# Tuning an antibody Fv against a Saganbacteria aspartic protease

The starting design was an antibody Fv lying across the strands of a clan AA aspartic protease from Saganbacteria. This document draws on no binding measurements: every structure and effect is a prediction.

Target: MDGIVNSNFEPLIKIGLLVENKRKDFEAVIDTGFNGFISIPQKIIELTSWQFIGYEAYELASGEIIKDKVYLGDILFCKKKKYTYILSNKTNDILVGTKLFINKVLTINFKSKKVGISDA

Starting Fv, numbered sequentially along each chain: VH: EVQLVQSGAEVKKPGASVKVSCKASGYTSTFFQVYWVRQAPGQGLEWIGEILTETNNKNFNEKFKSRATLTVDTSTSTAYLELSSLRSEDTAVYYCARVDRSIYWGQGTLVTVSS VL: DIQMTQSPSSLSASVGDRVTITCKASQNIKKQVAWFQQKPGKAPKGLIRSRNTLESGVPSRFSGSGSGTDFTLTISSLQPEDFATYYCQQYEEAPYTFGQGTKVEIK

The predicted pose of the binder on its target:
Amino acid sequence: MDGIVNSNFEPLIKIGLLVENKRKDFEAVIDTGFNGFISIPQKIIELTSWQFIGYEAYELASGEIIKDKVYLGDILFCKKKKYTYILSNKTNDILVGTKLFINKVLTINFKSKKVGISDA
Amino acid sequence: EVQLVQSGAEVKKPGASVKVSCKASGYTSTFFQVYWVRQAPGQGLEWIGEILTETNNKNFNEKFKSRATLTVDTSTSTAYLELSSLRSEDTAVYYCARVDRSIYWGQGTLVTVSS
Amino acid sequence: DIQMTQSPSSLSASVGDRVTITCKASQNIKKQVAWFQQKPGKAPKGLIRSRNTLESGVPSRFSGSGSGTDFTLTISSLQPEDFATYYCQQYEEAPYTFGQGTKVEIK
Repeated sequence: MDGIVNSNFEPLIKIGLLVENKRKDFEAVIDTGFNGFISIPQKIIELTSWQFIGYEAYELASGEIIKDKVYLGDILFCKKKKYTYILSNKTNDILVGTKLFINKVLTINFKSKKVGISDA
Repeated sequence: EVQLVQSGAEVKKPGASVKVSCKASGYTSTFFQVYWVRQAPGQGLEWIGEILTETNNKNFNEKFKSRATLTVDTSTSTAYLELSSLRSEDTAVYYCARVDRSIYWGQGTLVTVSS
Repeated sequence: DIQMTQSPSSLSASVGDRVTITCKASQNIKKQVAWFQQKPGKAPKGLIRSRNTLESGVPSRFSGSGSGTDFTLTISSLQPEDFATYYCQQYEEAPYTFGQGTKVEIK
């Protein structure tokens, strides 16, 4: 079992991050509507040694342009170190997107409330 | 081993355009960021701009924004810089750089702009 | 734009010397500084990122320190292959500006 479905029916996994030079586990929400790699709160990123590499810009319906910072760094995903593209966010949630599951099978069982991740 | 190979030297007249290519050779790898730097003869390094390959988001040094175009063809692992409306002060060696876990540099492309 | 000011602009040193190059940013760049080595006719070579993280294959005699606005590259025992020009670069915000360079010459 690689993760769980919580009482709000959100599929959760653990992600390992190196924060203040210590390995810490964080709960992350799997979001199949997010077509990136991973989105991490800026406050957590500021405690890492990750490399800033630029911005992603979005235009809101209002016409306002929002820029989110982008980083590169290692995460522990499925018990393996993965160097990945990290989008910052202003929330309290870590989101895992579909690109972290390339070459993998993601199984979410809402009855047993289990999340499985296996190689394709 | 990843190597970045840039297109050959160019000689241009003022007002022309130049397009420099930067291809990864060896094996196909994912670049998350490609940026371009130039160095005029006897001068330091000047950052031109970047492209984030996952989204094609671009950020430019404002000095070049109106004249520079950055593109990436992921199927060939090739990045391009196009600089238009060339002036004599654009004479420089142009470098591409790729960020993965390390930074990799192309060999440089001399662009000479003379009347 | 963030200005990066290197000191000194050049220096002469002997093999075995400890060499220190400084770089001052015009505003706080946290630890977002890189250092590069460049030899004549060659592309720059990355030495250090994130203030003090050595790039792969870079000898341990190279080290970086500092934070905020003041940063230092140190070569603990200069070797013949270290005679080159060194650049700092900030990458806290675009444009990712370079210092003007420090030429290290044999004495």

The heavy chain covered a hydrophobic stretch of the target that included F37, I53, L72 and Y85, with salt bridges to K99 and D74. The light chain reached the target's Q51, F52 and K69. Each variant was compared with the template, the best design up to that point.

## Light-chain T53->I + E93->S

This pair was predicted to be beneficial and became the template. In CDR-L2, T53 had made no lasting contact, whereas the larger, nonpolar isoleucine rested against target S49. Position 93 only grazed target Y55 with either residue. Heavy-chain F31 also took over from F32 against target F37 and L72, so the gain may not have been purely local.

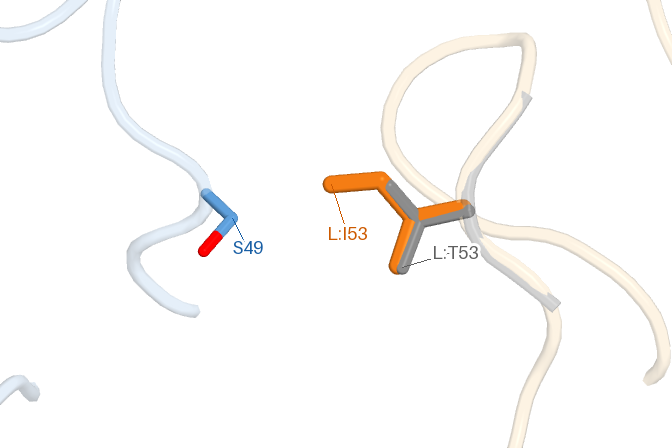
Light-chain T53->I near target S49, with the old binder overlaid on the new pose, the old side chain gray, the new one orange and target residues blue. Each close-up shows one of several predicted models, with close polar atoms joined by dashes; only those that persist from model to model count as bonds in the text.

## Light-chain Y91->S + A94->L

Predicted affinity was higher with these CDR-L3 substitutions, and both were kept. Serine preserved the tyrosine's contact with target F52. Leucine packed against target Y55, which alanine had hardly reached, plausibly giving that ring a better hydrophobic partner. Heavy-chain N59 also gained a hydrogen bond to target K67.

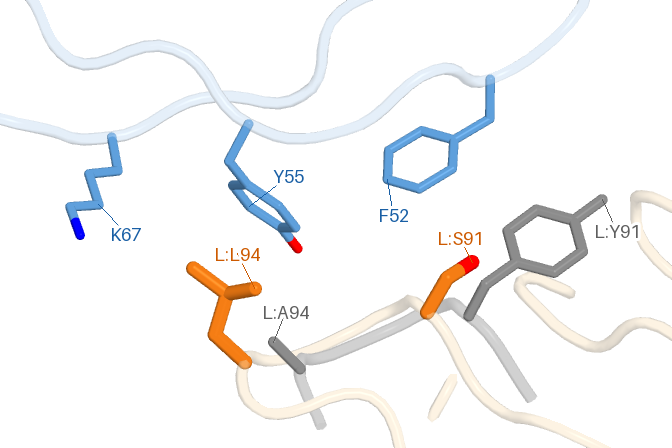
Light-chain Y91->S + A94->L with target F52, Y55 and K67.

## Heavy-chain E50->D + light-chain Y96->K

By the score, this variant was far inferior. E50 had lain against target G54 and hydrogen-bonded to the Y55 backbone; the shorter aspartate did neither. Y96 had nestled against target F52 and Y55, and lysine traded that aromatic packing for a hydrogen bond to the I53 backbone. The pose shifted, and either loss could have been responsible.

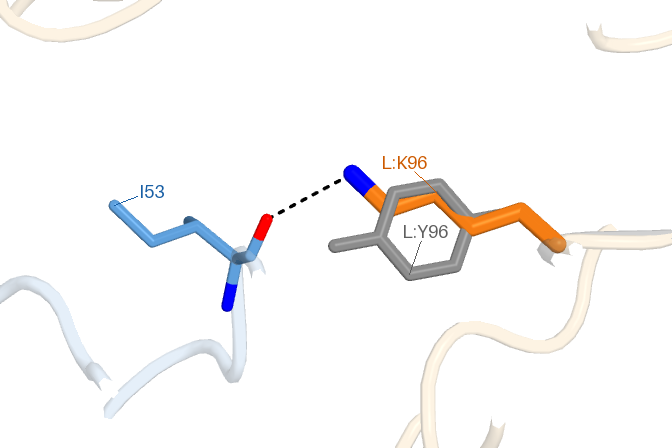
Light-chain Y96->K near target I53, with the old binder overlaid on the new pose.

## Heavy-chain L52->V + light-chain R49->Q

Together these lowered predicted affinity. Leucine in CDR-H2 had covered target G54 and V70, while the shorter valine met Y85 instead. At framework position 49, glutamine kept the hydrogen bonds to the backbone of target S49 and W50 but lost the one to Q51.

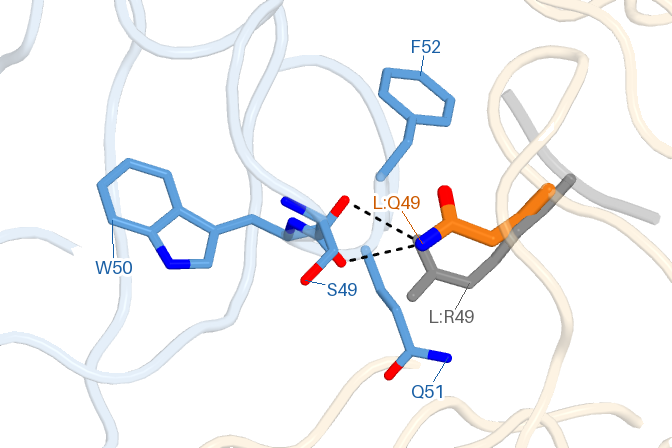
Light-chain R49->Q with target S49, W50, Q51 and F52.

## Heavy-chain N57->S + light-chain Q32->D

The predicted effect was neutral, so the template stayed. Serine gave up asparagine's hydrogen bond to the target Y55 backbone and its packing on E56. In CDR-L1, aspartate turned a contact with target K69 into a salt bridge. The effects may have cancelled, or both may have been small.

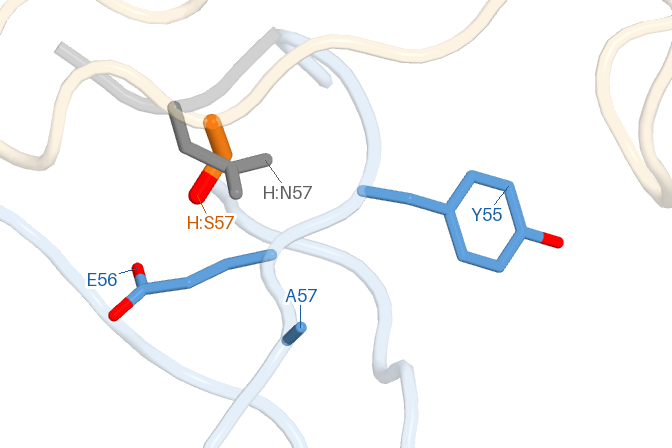
Heavy-chain N57->S with target Y55, E56 and A57.

## Heavy-chain E50->H + N59->K

Predicted affinity fell sharply with this CDR-H2 pair. Both original residues had hydrogen-bonded to the target Y55 backbone, and neither replacement did. Lysine also lost asparagine's bond to target K67, a like-charged residue. Heavy-chain N57 let go of Y55 too, suggesting that a network along this strand had come apart.

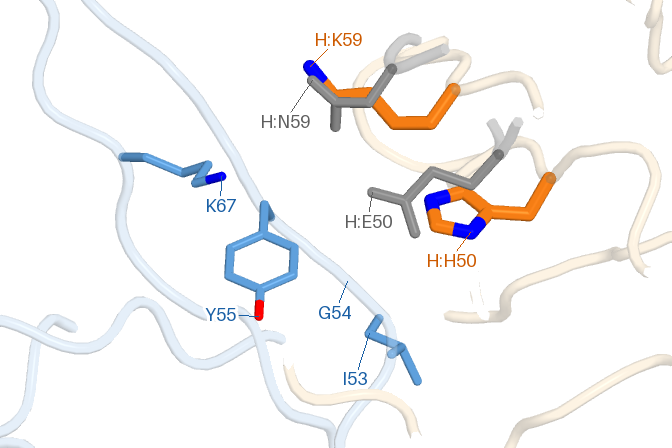
Heavy-chain E50->H + N59->K with target I53, G54, Y55 and K67.

## Heavy-chain Q33->S + Y35->V

These CDR-H1 substitutions were superior by the score and entered the template. Serine retained glutamine's packing on target I53 and the hydrogen bond to its backbone. Position 35 had no persistent target contact before or after. The smaller side chains may have let neighbors settle, since heavy-chain L52 regained target I53 and light-chain L94 reached K67.

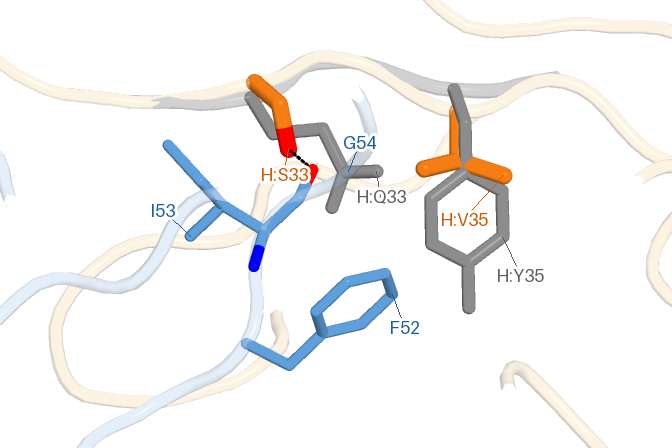
Heavy-chain Q33->S + Y35->V with target F52, I53 and G54.

## Heavy-chain F32->Y + S33->N

The combination was predicted to be deleterious. Asparagine kept serine's contacts with target I53, and tyrosine lost only a glancing touch on I53 and L72, which explains little. Elsewhere, heavy-chain E50 came off target G54, and light-chain Q32 lost a hydrogen bond to Y71.

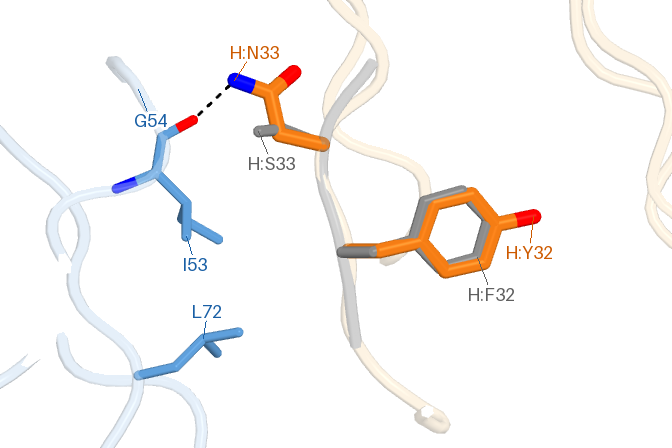
Heavy-chain F32->Y + S33->N with target I53, G54 and L72.

## Heavy-chain T55->P + N57->R

Predicted affinity was lower here. Arginine formed a salt bridge with target E56 and bonded to the A57 backbone in place of Y55. Proline packed on target E56 and Y85 but could not supply threonine's hydrogen bond to E56. Heavy-chain N59 also lost target K67. The new contacts apparently did not repay the disturbance to CDR-H2.

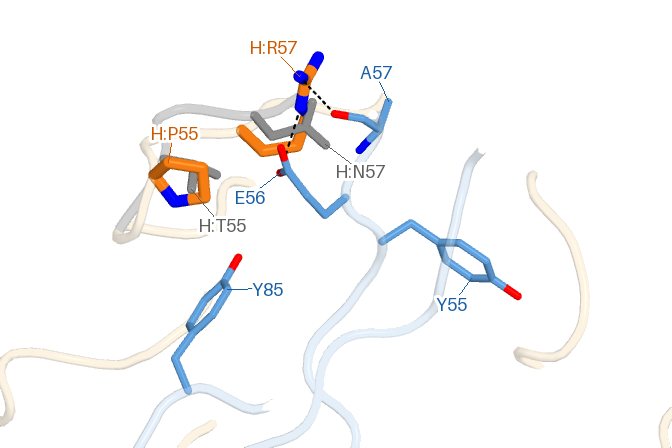
Heavy-chain T55->P + N57->R with target Y55, E56, A57 and Y85.

## Light-chain R49->F + S93->H

The score barely distinguished this variant from the template, which was retained. Phenylalanine replaced arginine's hydrogen bonds with packing along target S49, W50 and Q51, while histidine, like serine, only skimmed Y55. Arginine thus seemed dispensable, hinting that heavy-chain L52->V had been the costlier partner of R49->Q.

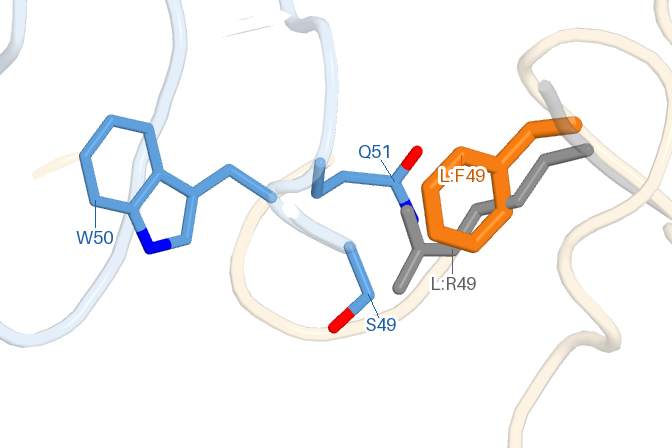
Light-chain R49->F with target S49, W50 and Q51.

## Heavy-chain R101->I + light-chain L94->F

These were predicted to be neutral and were not kept. In CDR-H3, isoleucine lost the salt bridge to target D74 but still packed on Y83, and its backbone bonded to Q51. Phenylalanine covered target Y55 and K67 as leucine had, suggesting that either large hydrophobic side chain fits.

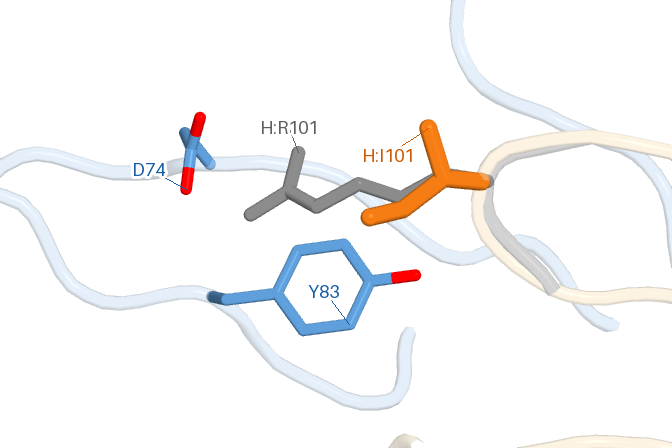
Heavy-chain R101->I with target D74 and Y83.

## Heavy-chain D100->F + R101->L

This variant was inferior by the score. Phenylalanine packed on target L72, which aspartate had merely brushed, and leucine covered L72 and Y83. The salt bridge to target D74 vanished, as it had with isoleucine. This time heavy-chain E54 also lost its bridge to target K99 and F31 left Y83, so the added bulk may have displaced neighboring loops.

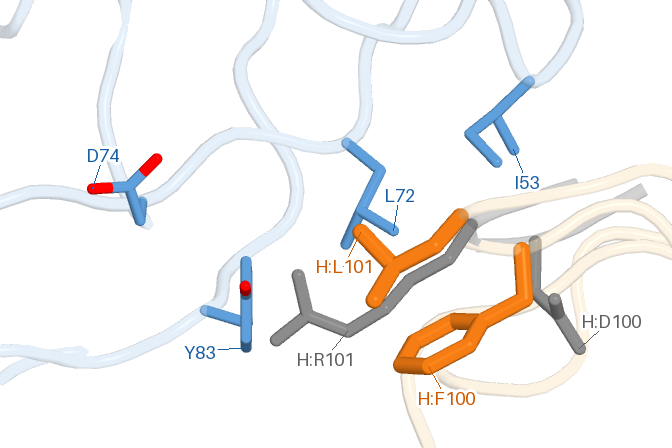
Heavy-chain D100->F + R101->L with target I53, L72, D74 and Y83.

## Heavy-chain F32->Y + S102->Y

Predicted affinity was about the same, and the template stood. Both positions remained peripheral, with 32 grazing target I53 and L72, and 102 grazing Q51. Tolerance of F32->Y here points tentatively to S33->N as the earlier liability.

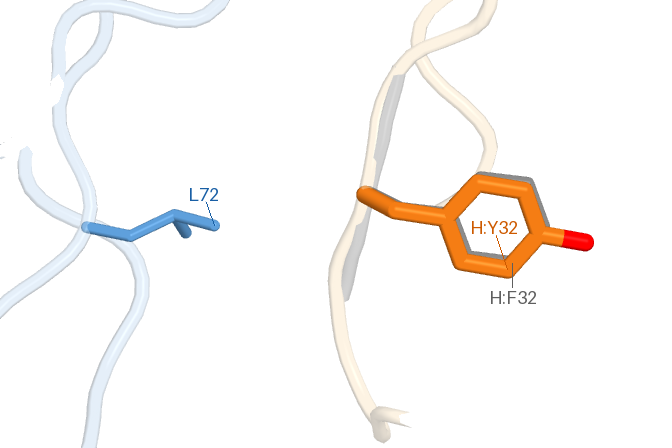
Heavy-chain F32->Y near target L72.

## Heavy-chain N57->S + V99->I

The pair was neutral by the score and was set aside. Isoleucine packed on target Q51 and I53 just as valine had. Serine again surrendered the bond to the target Y55 backbone, this time with no new salt bridge, suggesting that the bond mattered little.

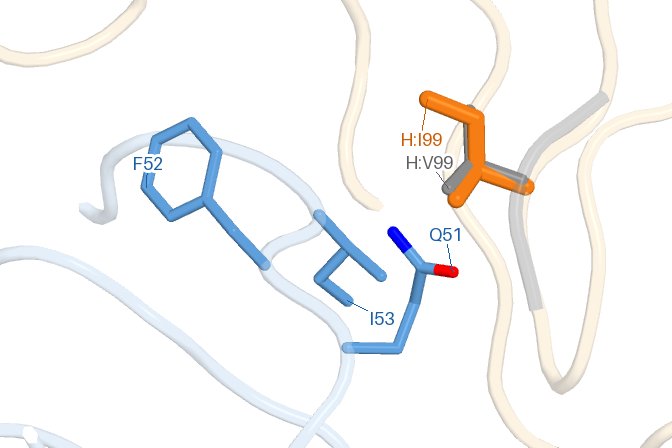
Heavy-chain V99->I with target Q51, F52 and I53.

## The resulting design

The best design carried heavy-chain Q33->S + Y35->V and light-chain T53->I + Y91->S + E93->S + A94->L. Its predicted affinity was far higher than that of the start, and its interface was modelled with confidence.

Final Fv: VH: EVQLVQSGAEVKKPGASVKVSCKASGYTSTFFSVVWVRQAPGQGLEWIGEILTETNNKNFNEKFKSRATLTVDTSTSTAYLELSSLRSEDTAVYYCARVDRSIYWGQGTLVTVSS VL: DIQMTQSPSSLSASVGDRVTITCKASQNIKKQVAWFQQKPGKAPKGLIRSRNILESGVPSRFSGSGSGTDFTLTISSLQPEDFATYYCQQSESLPYTFGQGTKVEIK

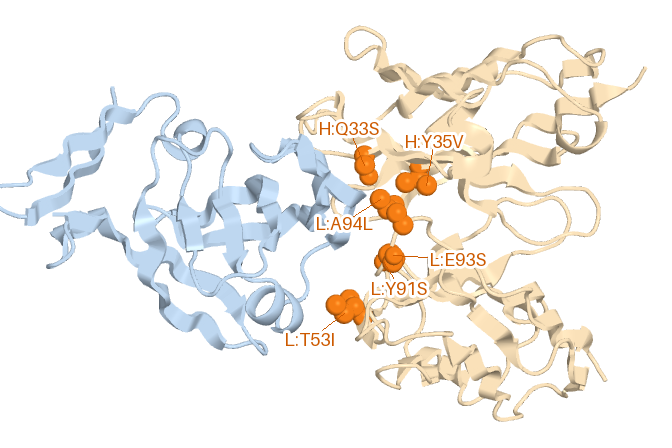
The whole final complex, with the target pale blue, the binder pale orange and side chains that differ from the start as orange spheres.

## What this target wants

The predictions favor a close fit along the target strand from Q51 to E56. On the heavy chain, that means hydrogen bonds to the target backbone from a small S33 and from E50 and N59, with L52 covering I53, G54 and V70. F31 supplies an aromatic ring for the patch around target F37 and L72, and E54 an acid for K99.

On the light chain, they favor aromatic Y96 against target F52 and Y55, a large hydrophobic residue at 94, a small one at 91, and isoleucine at 53 beside target S49.

Light-chain 49 and 93 and heavy-chain 102 looked permissive. The changes to avoid are replacing heavy-chain E50, shortening L52, combining P55 with R57, making both 100 and 101 bulky and hydrophobic, and putting lysine at heavy-chain 59 or light-chain 96. Because every substitution came in a pair, these individual preferences remain inferences.